# Antibody substitutions against a sterol glucosyltransferase GRAM domain

The target is the GRAM domain of sterol 3-beta-glucosyltransferase from Aspergillus oryzae.

Target sequence: RFRAHFALPSTERLQATYYAYLHRVLPLYGKIYISQKKLCFRSLIPGTRTKLILPLKDIENVEKEKGFRFGYQGLVIIIRGHEELFFEFNTADARDDCAVTVHQ

Starting antibody Fv, numbered sequentially along each chain: VH: EVQLVQSGAEVKKPGSSVKVSCKASGGTFRLSAISWVRQAPGQGLEWMGVIAPKYGEKDYAQKFQGRVTITADESTSTAYMELSSLRSEDTAVYYCARSDRPYRPYLLAYWGQGTLVTVSS VL: NFMLTQPHSVSESPGKTVTISCTRSSGSIDSQYVQWYQQRPGSAPTTVIYRDNKRLSGVPDRFSGSIDSSSNSASLTISGLKTEDEADYYCQSLKYPPIGVVFGGGTKLTVL

In silico complex, binder last:
Amino acid sequence: RFRAHFALPSTERLQATYYAYLHRVLPLYGKIYISQKKLCFRSLIPGTRTKLILPLKDIENVEKEKGFRFGYQGLVIIIRGHEELFFEFNTADARDDCAVTVHQ
Amino acid sequence: EVQLVQSGAEVKKPGSSVKVSCKASGGTFRLSAISWVRQAPGQGLEWMGVIAPKYGEKDYAQKFQGRVTITADESTSTAYMELSSLRSEDTAVYYCARSDRPYRPYLLAYWGQGTLVTVSS
Amino acid sequence: NFMLTQPHSVSESPGKTVTISCTRSSGSIDSQYVQWYQQRPGSAPTTVIYRDNKRLSGVPDRFSGSIDSSSNSASLTISGLKTEDEADYYCQSLKYPPIGVVFGGGTKLTVL
């Protein structure tokens, strides 16, 4: 379950999930979970254990970009303190819906 | 302002190695990606590889795999490129180039001044 | 793997407009952003255009980039040509996966 994956309290309600690649230099396939207060990500690639928990309040902005693969769509999450995360989605609908959900 | 300052020109013999440095100032070094690009006399630009210091991730062009080593030192904000088993066709100007974001290695926004490496007997 | 093909040279008179093409040999030009670099003789390259059509800070607005999906190509257009624009110009795109930076062969621009 969402809360168990990230050790979150029972009051943290899940709003949406998205399959995406988290890009650093290399892509990492996984699942985005957006709750009322958090954006969370966990890797789905066997043998990897990457997890990320980001408070939504720390997000300054999001920007849309091309993905690395043809037809894929990118979303840049701009974090207070000038760090950025880049997520790649296989559809524009999923990317756009994720961007709207993060802004809420 | 972002600046990249490279080490000075070098003359090397065939079979030896060269290590070129690239000191970055401005911006945040650990959040960048540093590429190395070379240009033989009268020729075009040829990408050699990239390193992202924060993640320790690096990748090399297939042509240079096994001969090139790219490293970074965050404490001095310096990237290094070492090319081994030098041949005369490795005579070139070697550039470092910086992307402000490691997930955008394709954006070579800032370039060093270049380092001429001459390989001759 | 793909190549980016540029004309070897182009020339035009001051005040006129020149377009430098960059044609991708396989796969779609739209799959990755295209960058453009200017290199004056004896100097390091500088970035002119990134992400297909965006100018780097300090680049004059007479430089523009565009993509033509039907010819599978990118173009750098320089209007109001000045003698200082005389340089070599390189297009560039990303190969993925694995990551690789692909440059075009370069175009020498002569301003006559």

All structures and binding outcomes here are computed predictions, not measurements.

## Trial 1

Problem: VL Tyr96, in CDR-L3, rests against target His23, Pro27, Phe68 and Arg69. Where does VL Tyr96→Met stand relative to the starting design, the first baseline?

Solution: Behind it in predicted binding, so tyrosine stays. The variant cannot be placed reliably, leaving its contacts unknown. A flexible methionine may cover this patch less well in the starting context.

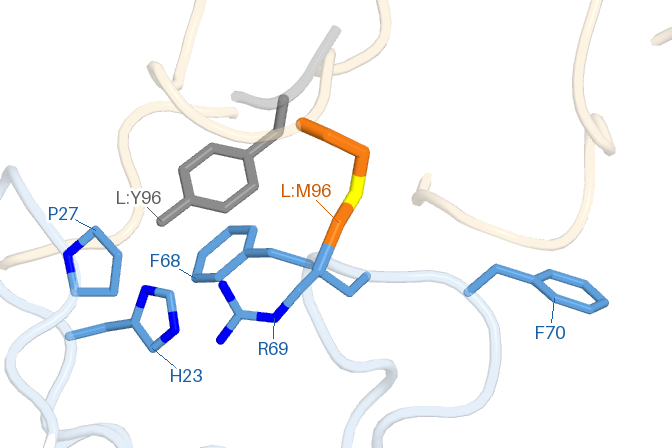
VL Tyr96→Met, with the old side chain gray, the new one orange, and target His23, Pro27, Phe68, Arg69 and Phe70 blue. The close-ups each come from a single predicted structure, whose polar contacts are dashed; the text counts only contacts that most of the models share.

## Trial 2

Problem: VH Tyr106, in CDR-H3, lies against target Phe68. Would swapping in VH Tyr106→Glu be an upgrade?

Solution: Yes, a predicted upgrade, and it becomes the baseline. The glutamate makes no lasting target contact. VH Arg104 gains a hydrogen bond to the target Lys66 backbone, while VH Arg101, VL Gln32 and VL Arg51 lose some packing. The benefit may be indirect, through repositioning of the loop.

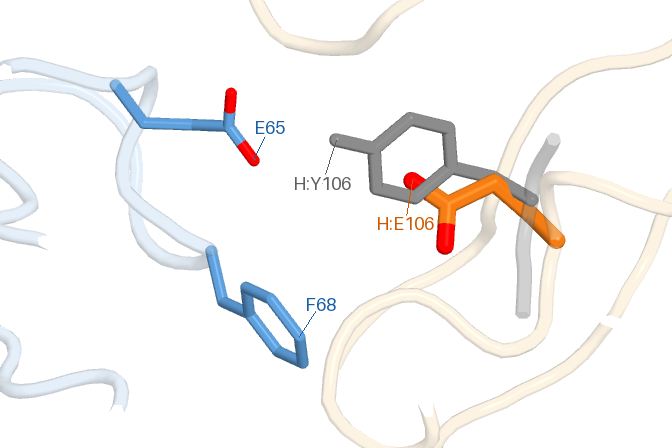
VH Tyr106→Glu with target Glu65 and Phe68.

## Trial 3

Problem: VL Ser31, in CDR-L1, touches target Phe70. How would VL Ser31→Glu change engagement with the target?

Solution: Predicted engagement is about the same, and the baseline stands. Glutamate still touches target Phe70, and VH Arg101 regains packing against target Glu84. The added charge finds no partner, which may be why it brings no advantage.

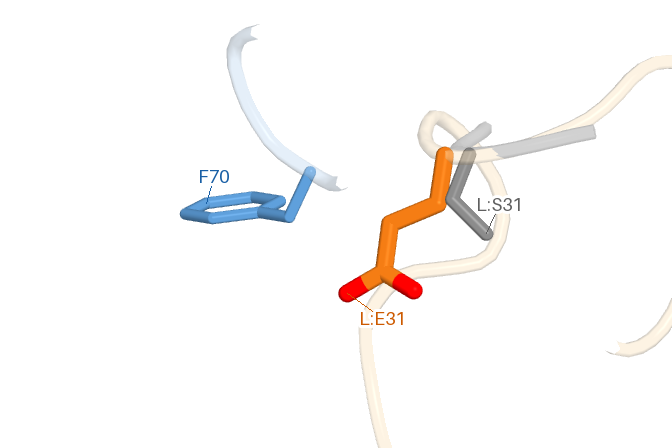
VL Ser31→Glu with target Phe70.

## Trial 4

Problem: VH Tyr103, in CDR-H3, sits against target His23, Val76 and Phe86, hydrogen-bonds to Glu84 and pairs backbone to backbone with Arg24. Would you expect VH Tyr103→Ile to destabilise the complex?

Solution: No, predicted stability stays about the same, and the baseline is kept. Isoleucine retains only target Phe86. New contacts from VH Arg30, Leu31 and Lys54 around target His82 and Glu83 may offset the losses.

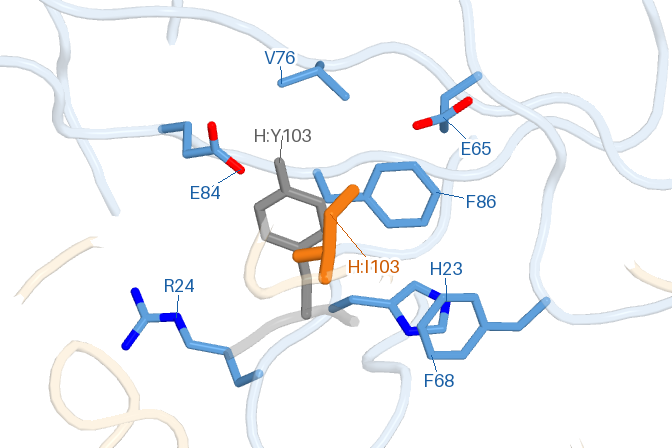
VH Tyr103→Ile with target His23, Arg24, Val76, Glu84 and Phe86.

## Trial 5

Problem: VH Tyr103 has the contacts just described, and VL Gln32, in CDR-L1, hydrogen-bonds to the target Phe68 backbone. Does combining VH Tyr103→Ile with VL Gln32→Phe favour binding or disfavour it?

Solution: The prediction strongly disfavours it, and the pair is dropped. No dependable binding arrangement emerges. Since the isoleucine alone is tolerated, suspicion falls on the phenylalanine, at least in this combination: its side chain cannot supply the hydrogen bond.

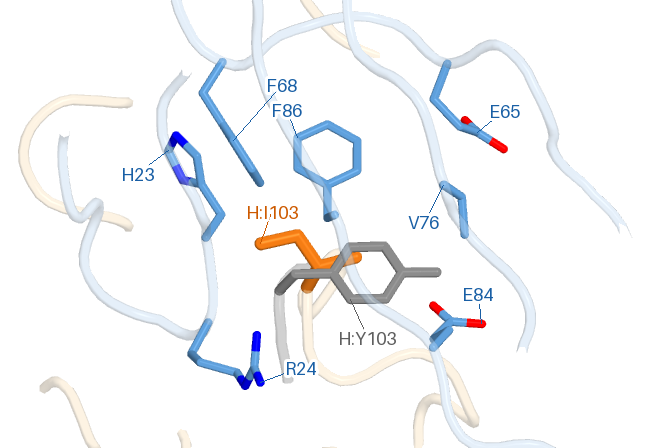
VH Tyr103→Ile with target His23, Arg24, Phe68, Val76, Glu84 and Phe86.

## Trial 6

Problem: In the baseline, VL Ser31 touches target Phe70, and VL Tyr96 touches target Phe68 and Arg69. Where does a variant with VL Ser31→Thr and VL Tyr96→Met stand?

Solution: Ahead in predicted binding, so both substitutions are carried forward. Threonine reaches target Arg69 as well as Phe70, and methionine keeps Phe68. VL Ser28 and Gln32 also gain packing on this target loop, suggesting a closer overall fit. Methionine alone is a setback in trial 1, but the baseline has since changed, so neither substitution can take sole credit.

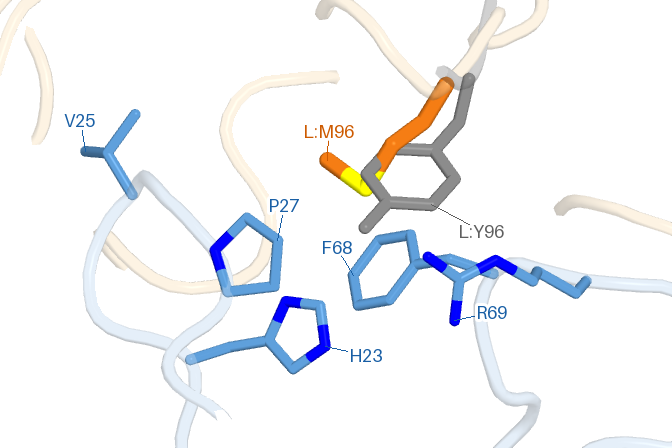
VL Tyr96→Met with target His23, Val25, Pro27, Phe68 and Arg69.

## Trial 7

Problem: VH Arg104, in CDR-H3, lies along target Glu65 and Phe68 and hydrogen-bonds to the Lys66 backbone. Would VH Arg104→Ser be an upgrade?

Solution: No, a large predicted downgrade, so arginine stays. The variant has no trustworthy placement on the target. Serine is probably too short to span these contacts, and it offers no positive charge to target Glu65.

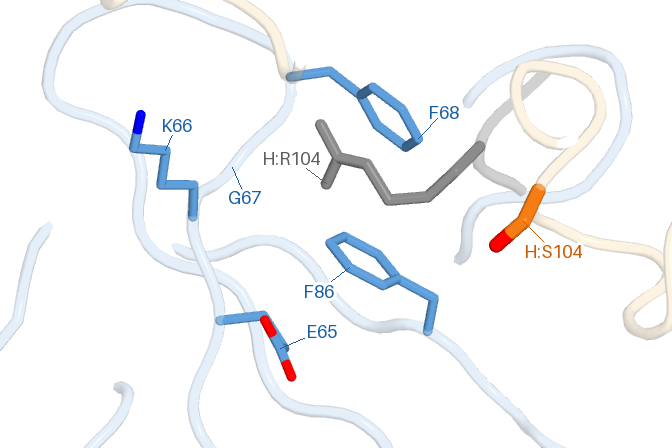
VH Arg104→Ser with target Glu65, Lys66 and Phe68.

## Trial 8

Problem: VL Gln32 now both touches target Phe68 and hydrogen-bonds to its backbone. How would VL Gln32→Asn change engagement?

Solution: It strengthens predicted engagement and joins the baseline. Asparagine keeps the hydrogen bond but gives up the packing, and VH Arg104 loses packing against target Glu65. The shorter amide may hold the bond with less flexibility, though the contacts alone do not explain the gain.

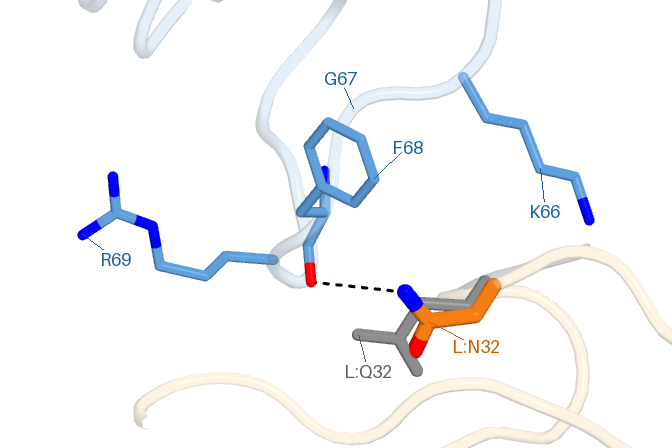
VL Gln32→Asn with target Lys66, Gly67, Phe68 and Arg69.

## Trial 9

Problem: VH Arg104 now forms a salt bridge with target Glu65, alongside its Lys66 backbone bond and Phe68 contact. Would you expect VH Arg104→Gln to destabilise the complex?

Solution: Yes, severely in the prediction, and the baseline holds. Glutamine touches and hydrogen-bonds to target Glu65 but misses Lys66 and Phe68. VL Tyr33 also switches its hydrogen bond from target Lys66 to Glu65. A neutral amide apparently cannot replace arginine's charge and reach.

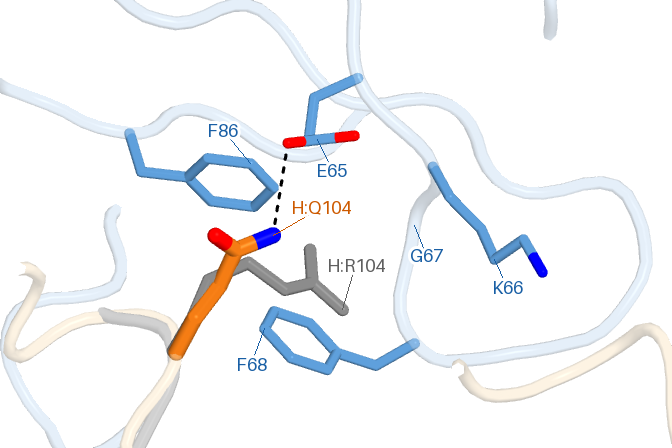
VH Arg104→Gln with target Glu65, Lys66 and Phe68.

## Trial 10

Problem: VH Glu57, in CDR-H2, meets target Arg24 through packing and a salt bridge, and hydrogen-bonds to the Val25 and Leu26 backbone. VH Arg104 holds target Glu65, Lys66 and Phe68. Does VH Glu57→Asp with VH Arg104→Glu favour binding or disfavour it?

Solution: It heavily disfavours predicted binding, and neither is kept. The modelled complex is too uncertain to read. Glutamate could repel target Glu65 and the shorter aspartate could miss its partners, but their effects cannot be separated.

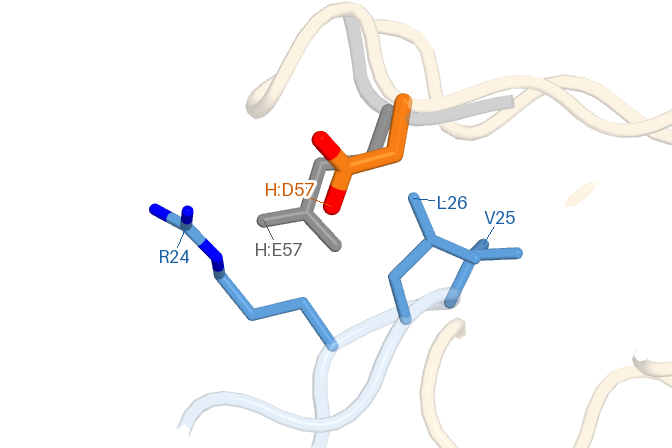
VH Glu57→Asp with target Arg24, Val25 and Leu26.

## Trial 11

Problem: VL Thr31 rests against target Arg69 and Phe70. Where does VL Thr31→Gly stand relative to the baseline?

Solution: About level in predicted binding, so threonine stays. Glycine trades the packing for a backbone-to-backbone hydrogen bond with target Arg69. This may compensate, along with gains elsewhere, such as VL Asp30 touching target Phe70.

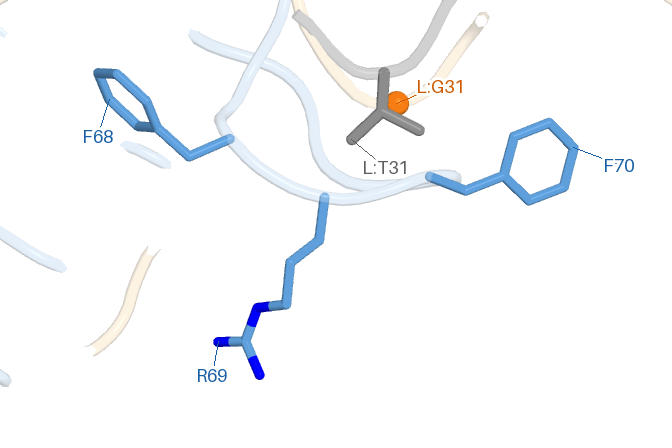
VL Thr31→Gly with target Phe68, Arg69 and Phe70.

## Trial 12

Problem: Suppose VL Thr31→Asn is swapped in at that same contact with target Arg69 and Phe70. Would that be an upgrade?

Solution: No, the prediction is more of a wash, and the baseline remains. Asparagine keeps those contacts, although VL Ser28 loses target Phe70. This position seems to accept a range of small or polar residues.

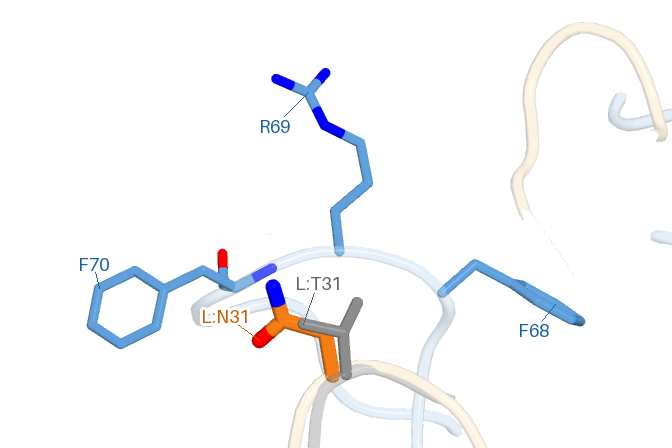
VL Thr31→Asn with target Phe68, Arg69 and Phe70.

## Trial 13

Problem: VH Pro102, in CDR-H3, only grazes target Arg24 and Val25. How would VH Pro102→Arg change engagement?

Solution: It greatly weakens predicted engagement, so proline stays. Arginine forms salt bridges with target Glu65 and Glu84, yet VH Ala52, Asp59 and Tyr103 lose their packing on target Val25, Leu26 and His23, respectively. VH Glu106 also comes near the like charge of target Glu65. Proline probably maintains a loop shape that matters more than the added bridges.

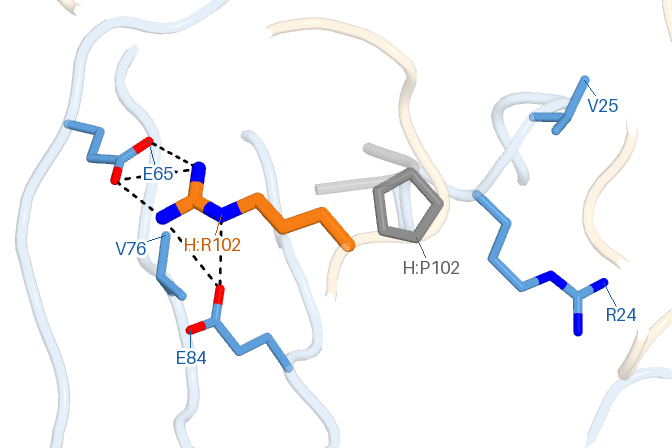
VH Pro102→Arg with target Arg24, Val25, Glu65 and Glu84.

## Trial 14

Problem: VH Asp59, in CDR-H2, touches target Leu26, while VL Thr31 touches target Arg69 and Phe70. Would you expect VH Asp59→Ser with VL Thr31→Arg to destabilise the complex?

Solution: Yes, the complex is predicted to be less stable, and the pair is set aside. Serine hardly reaches target Leu26. Arginine preserves threonine's contacts, but VL Ser28 loses target Phe70. Reduced packing or a positive charge beside target Arg69 could be responsible; neither substitution is tested alone.

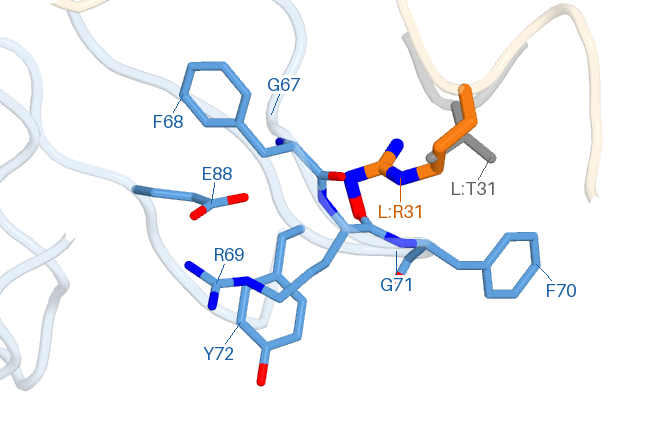
VL Thr31→Arg with target Phe68, Arg69 and Phe70.

## Trial 15

Problem: VH Tyr103 contacts target His23, Arg24, Val76, Glu84 and Phe86, and VL Asn32 bonds to the target Phe68 backbone. Does VH Tyr103→Val with VL Asn32→Trp favour binding or disfavour it?

Solution: It sharply disfavours modelled binding, and the baseline stands. Valine touches target Arg24 and Phe86, and tryptophan touches Phe70, but the old hydrogen bonds disappear at both positions. CDR-H2 also loses its hold on target Leu26. Nonpolar contact seems a poor exchange for those bonds, though the blame cannot be divided.

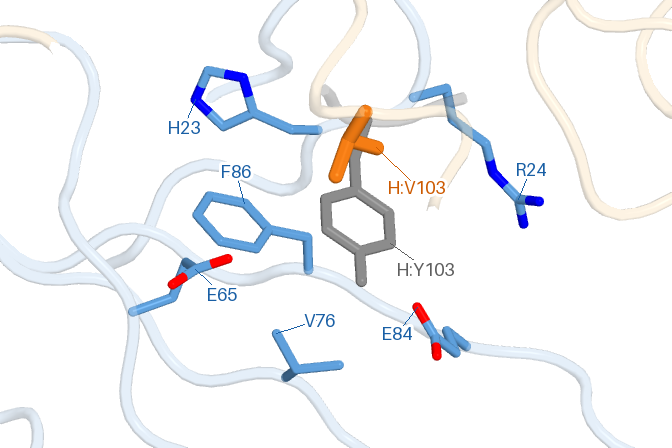
VH Tyr103→Val with target His23, Arg24, Val76, Glu84 and Phe86.

## Trial 16

Problem: VH Ala33, in CDR-H1, has no consistent contact with the target. Where does VH Ala33→Gln stand relative to the baseline?

Solution: Behind it in predicted binding, so alanine stays. Glutamine hydrogen-bonds to the target Arg24 backbone, but VH Tyr103 loses its bonds to target Arg24 and Glu84, and VH Ala52 loses target Val25. Despite some gains elsewhere, the larger side chain appears to displace useful neighbours.

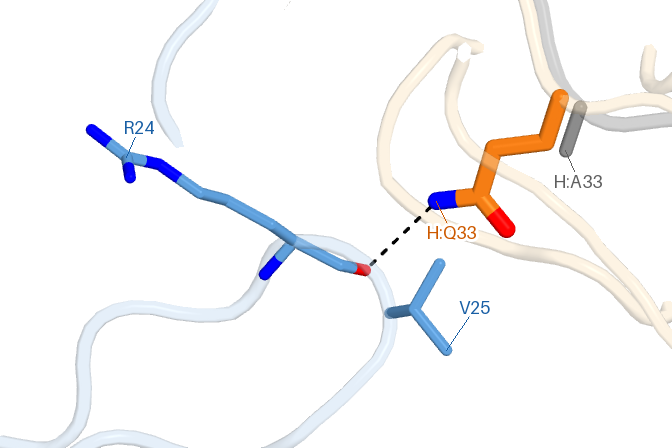
VH Ala33→Gln with target Arg24 and Val25.

## Trial 17

Problem: VH Arg104 spans target Glu65, Lys66 and Phe68. Would swapping in VH Arg104→Gly be an upgrade?

Solution: No, a steep predicted downgrade, and arginine is retained. Where the variant would sit is uncertain. Removing the side chain presumably sacrifices its salt bridge, hydrogen bond and packing together, and may loosen the loop.

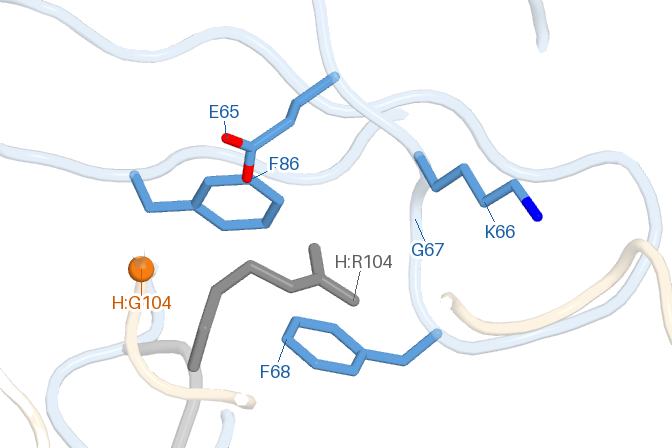
VH Arg104→Gly, laid onto the baseline's pose, with target Glu65, Lys66 and Phe68.

## Trial 18

Problem: VH Lys54, in CDR-H2, forms a salt bridge with target Glu83. How would VH Lys54→Arg change engagement?

Solution: It leaves predicted engagement essentially unchanged, so lysine stays. Arginine makes the same bridge, suggesting that either positive side chain serves here.

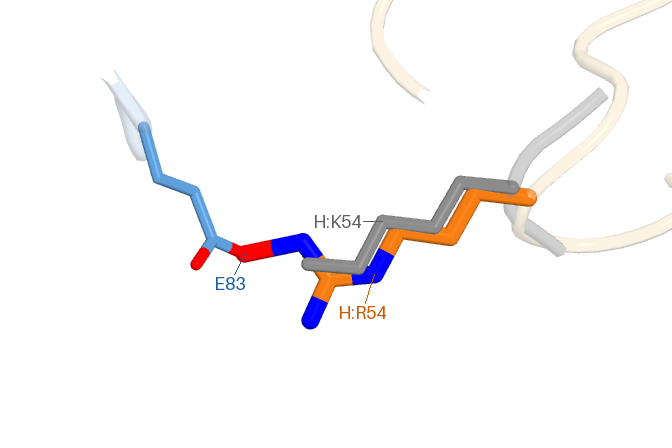
VH Lys54→Arg with target Glu83.

## The final design and what the target wants

The best design is the baseline from trial 8, carrying VH Tyr106→Glu and VL Ser31→Thr, Gln32→Asn and Tyr96→Met. Its predicted binding is far better than the starting design's, and its interface is modelled with moderate confidence.

Final sequence: VH: EVQLVQSGAEVKKPGSSVKVSCKASGGTFRLSAISWVRQAPGQGLEWMGVIAPKYGEKDYAQKFQGRVTITADESTSTAYMELSSLRSEDTAVYYCARSDRPYRPELLAYWGQGTLVTVSS VL: NFMLTQPHSVSESPGKTVTISCTRSSGSIDTNYVQWYQQRPGSAPTTVIYRDNKRLSGVPDRFSGSIDSSSNSASLTISGLKTEDEADYYCQSLKMPPIGVVFGGGTKLTVL

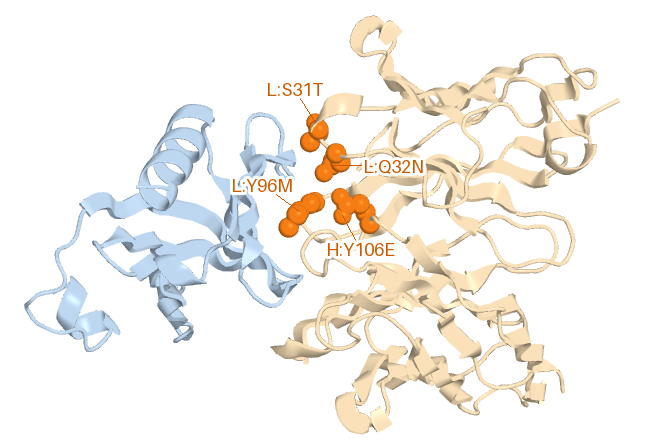
The whole final complex, with the target pale blue, the binder pale orange and side chains that differ from the start as orange spheres.

The predictions favour a binder that grips the target from Glu65 to Phe70 by both backbone and side chains. The clearest requirement is the long, positive arginine at VH 104, where every replacement tried fares far worse. A short amide suits VL 32, bonding to the target Phe68 backbone. Threonine at VL 31 and methionine at VL 96 are favoured together, although VL 31 is fairly tolerant. Glutamate is preferred to tyrosine at VH 106, apparently indirectly.

Elsewhere in the modelled interface, VH Glu57 holds target Arg24 to Leu26, while positive residues at VH 54 and 101 meet target Glu83 and Glu84. VH 103 accepts tyrosine or isoleucine against target Phe86.

The predictions argue against arginine in place of VH Pro102, glutamine in place of VH Ala33 and, on the evidence of paired substitutions only, aromatic residues at VL 32. They favour preserving the existing fit over adding a salt bridge or hydrogen bond that disturbs it.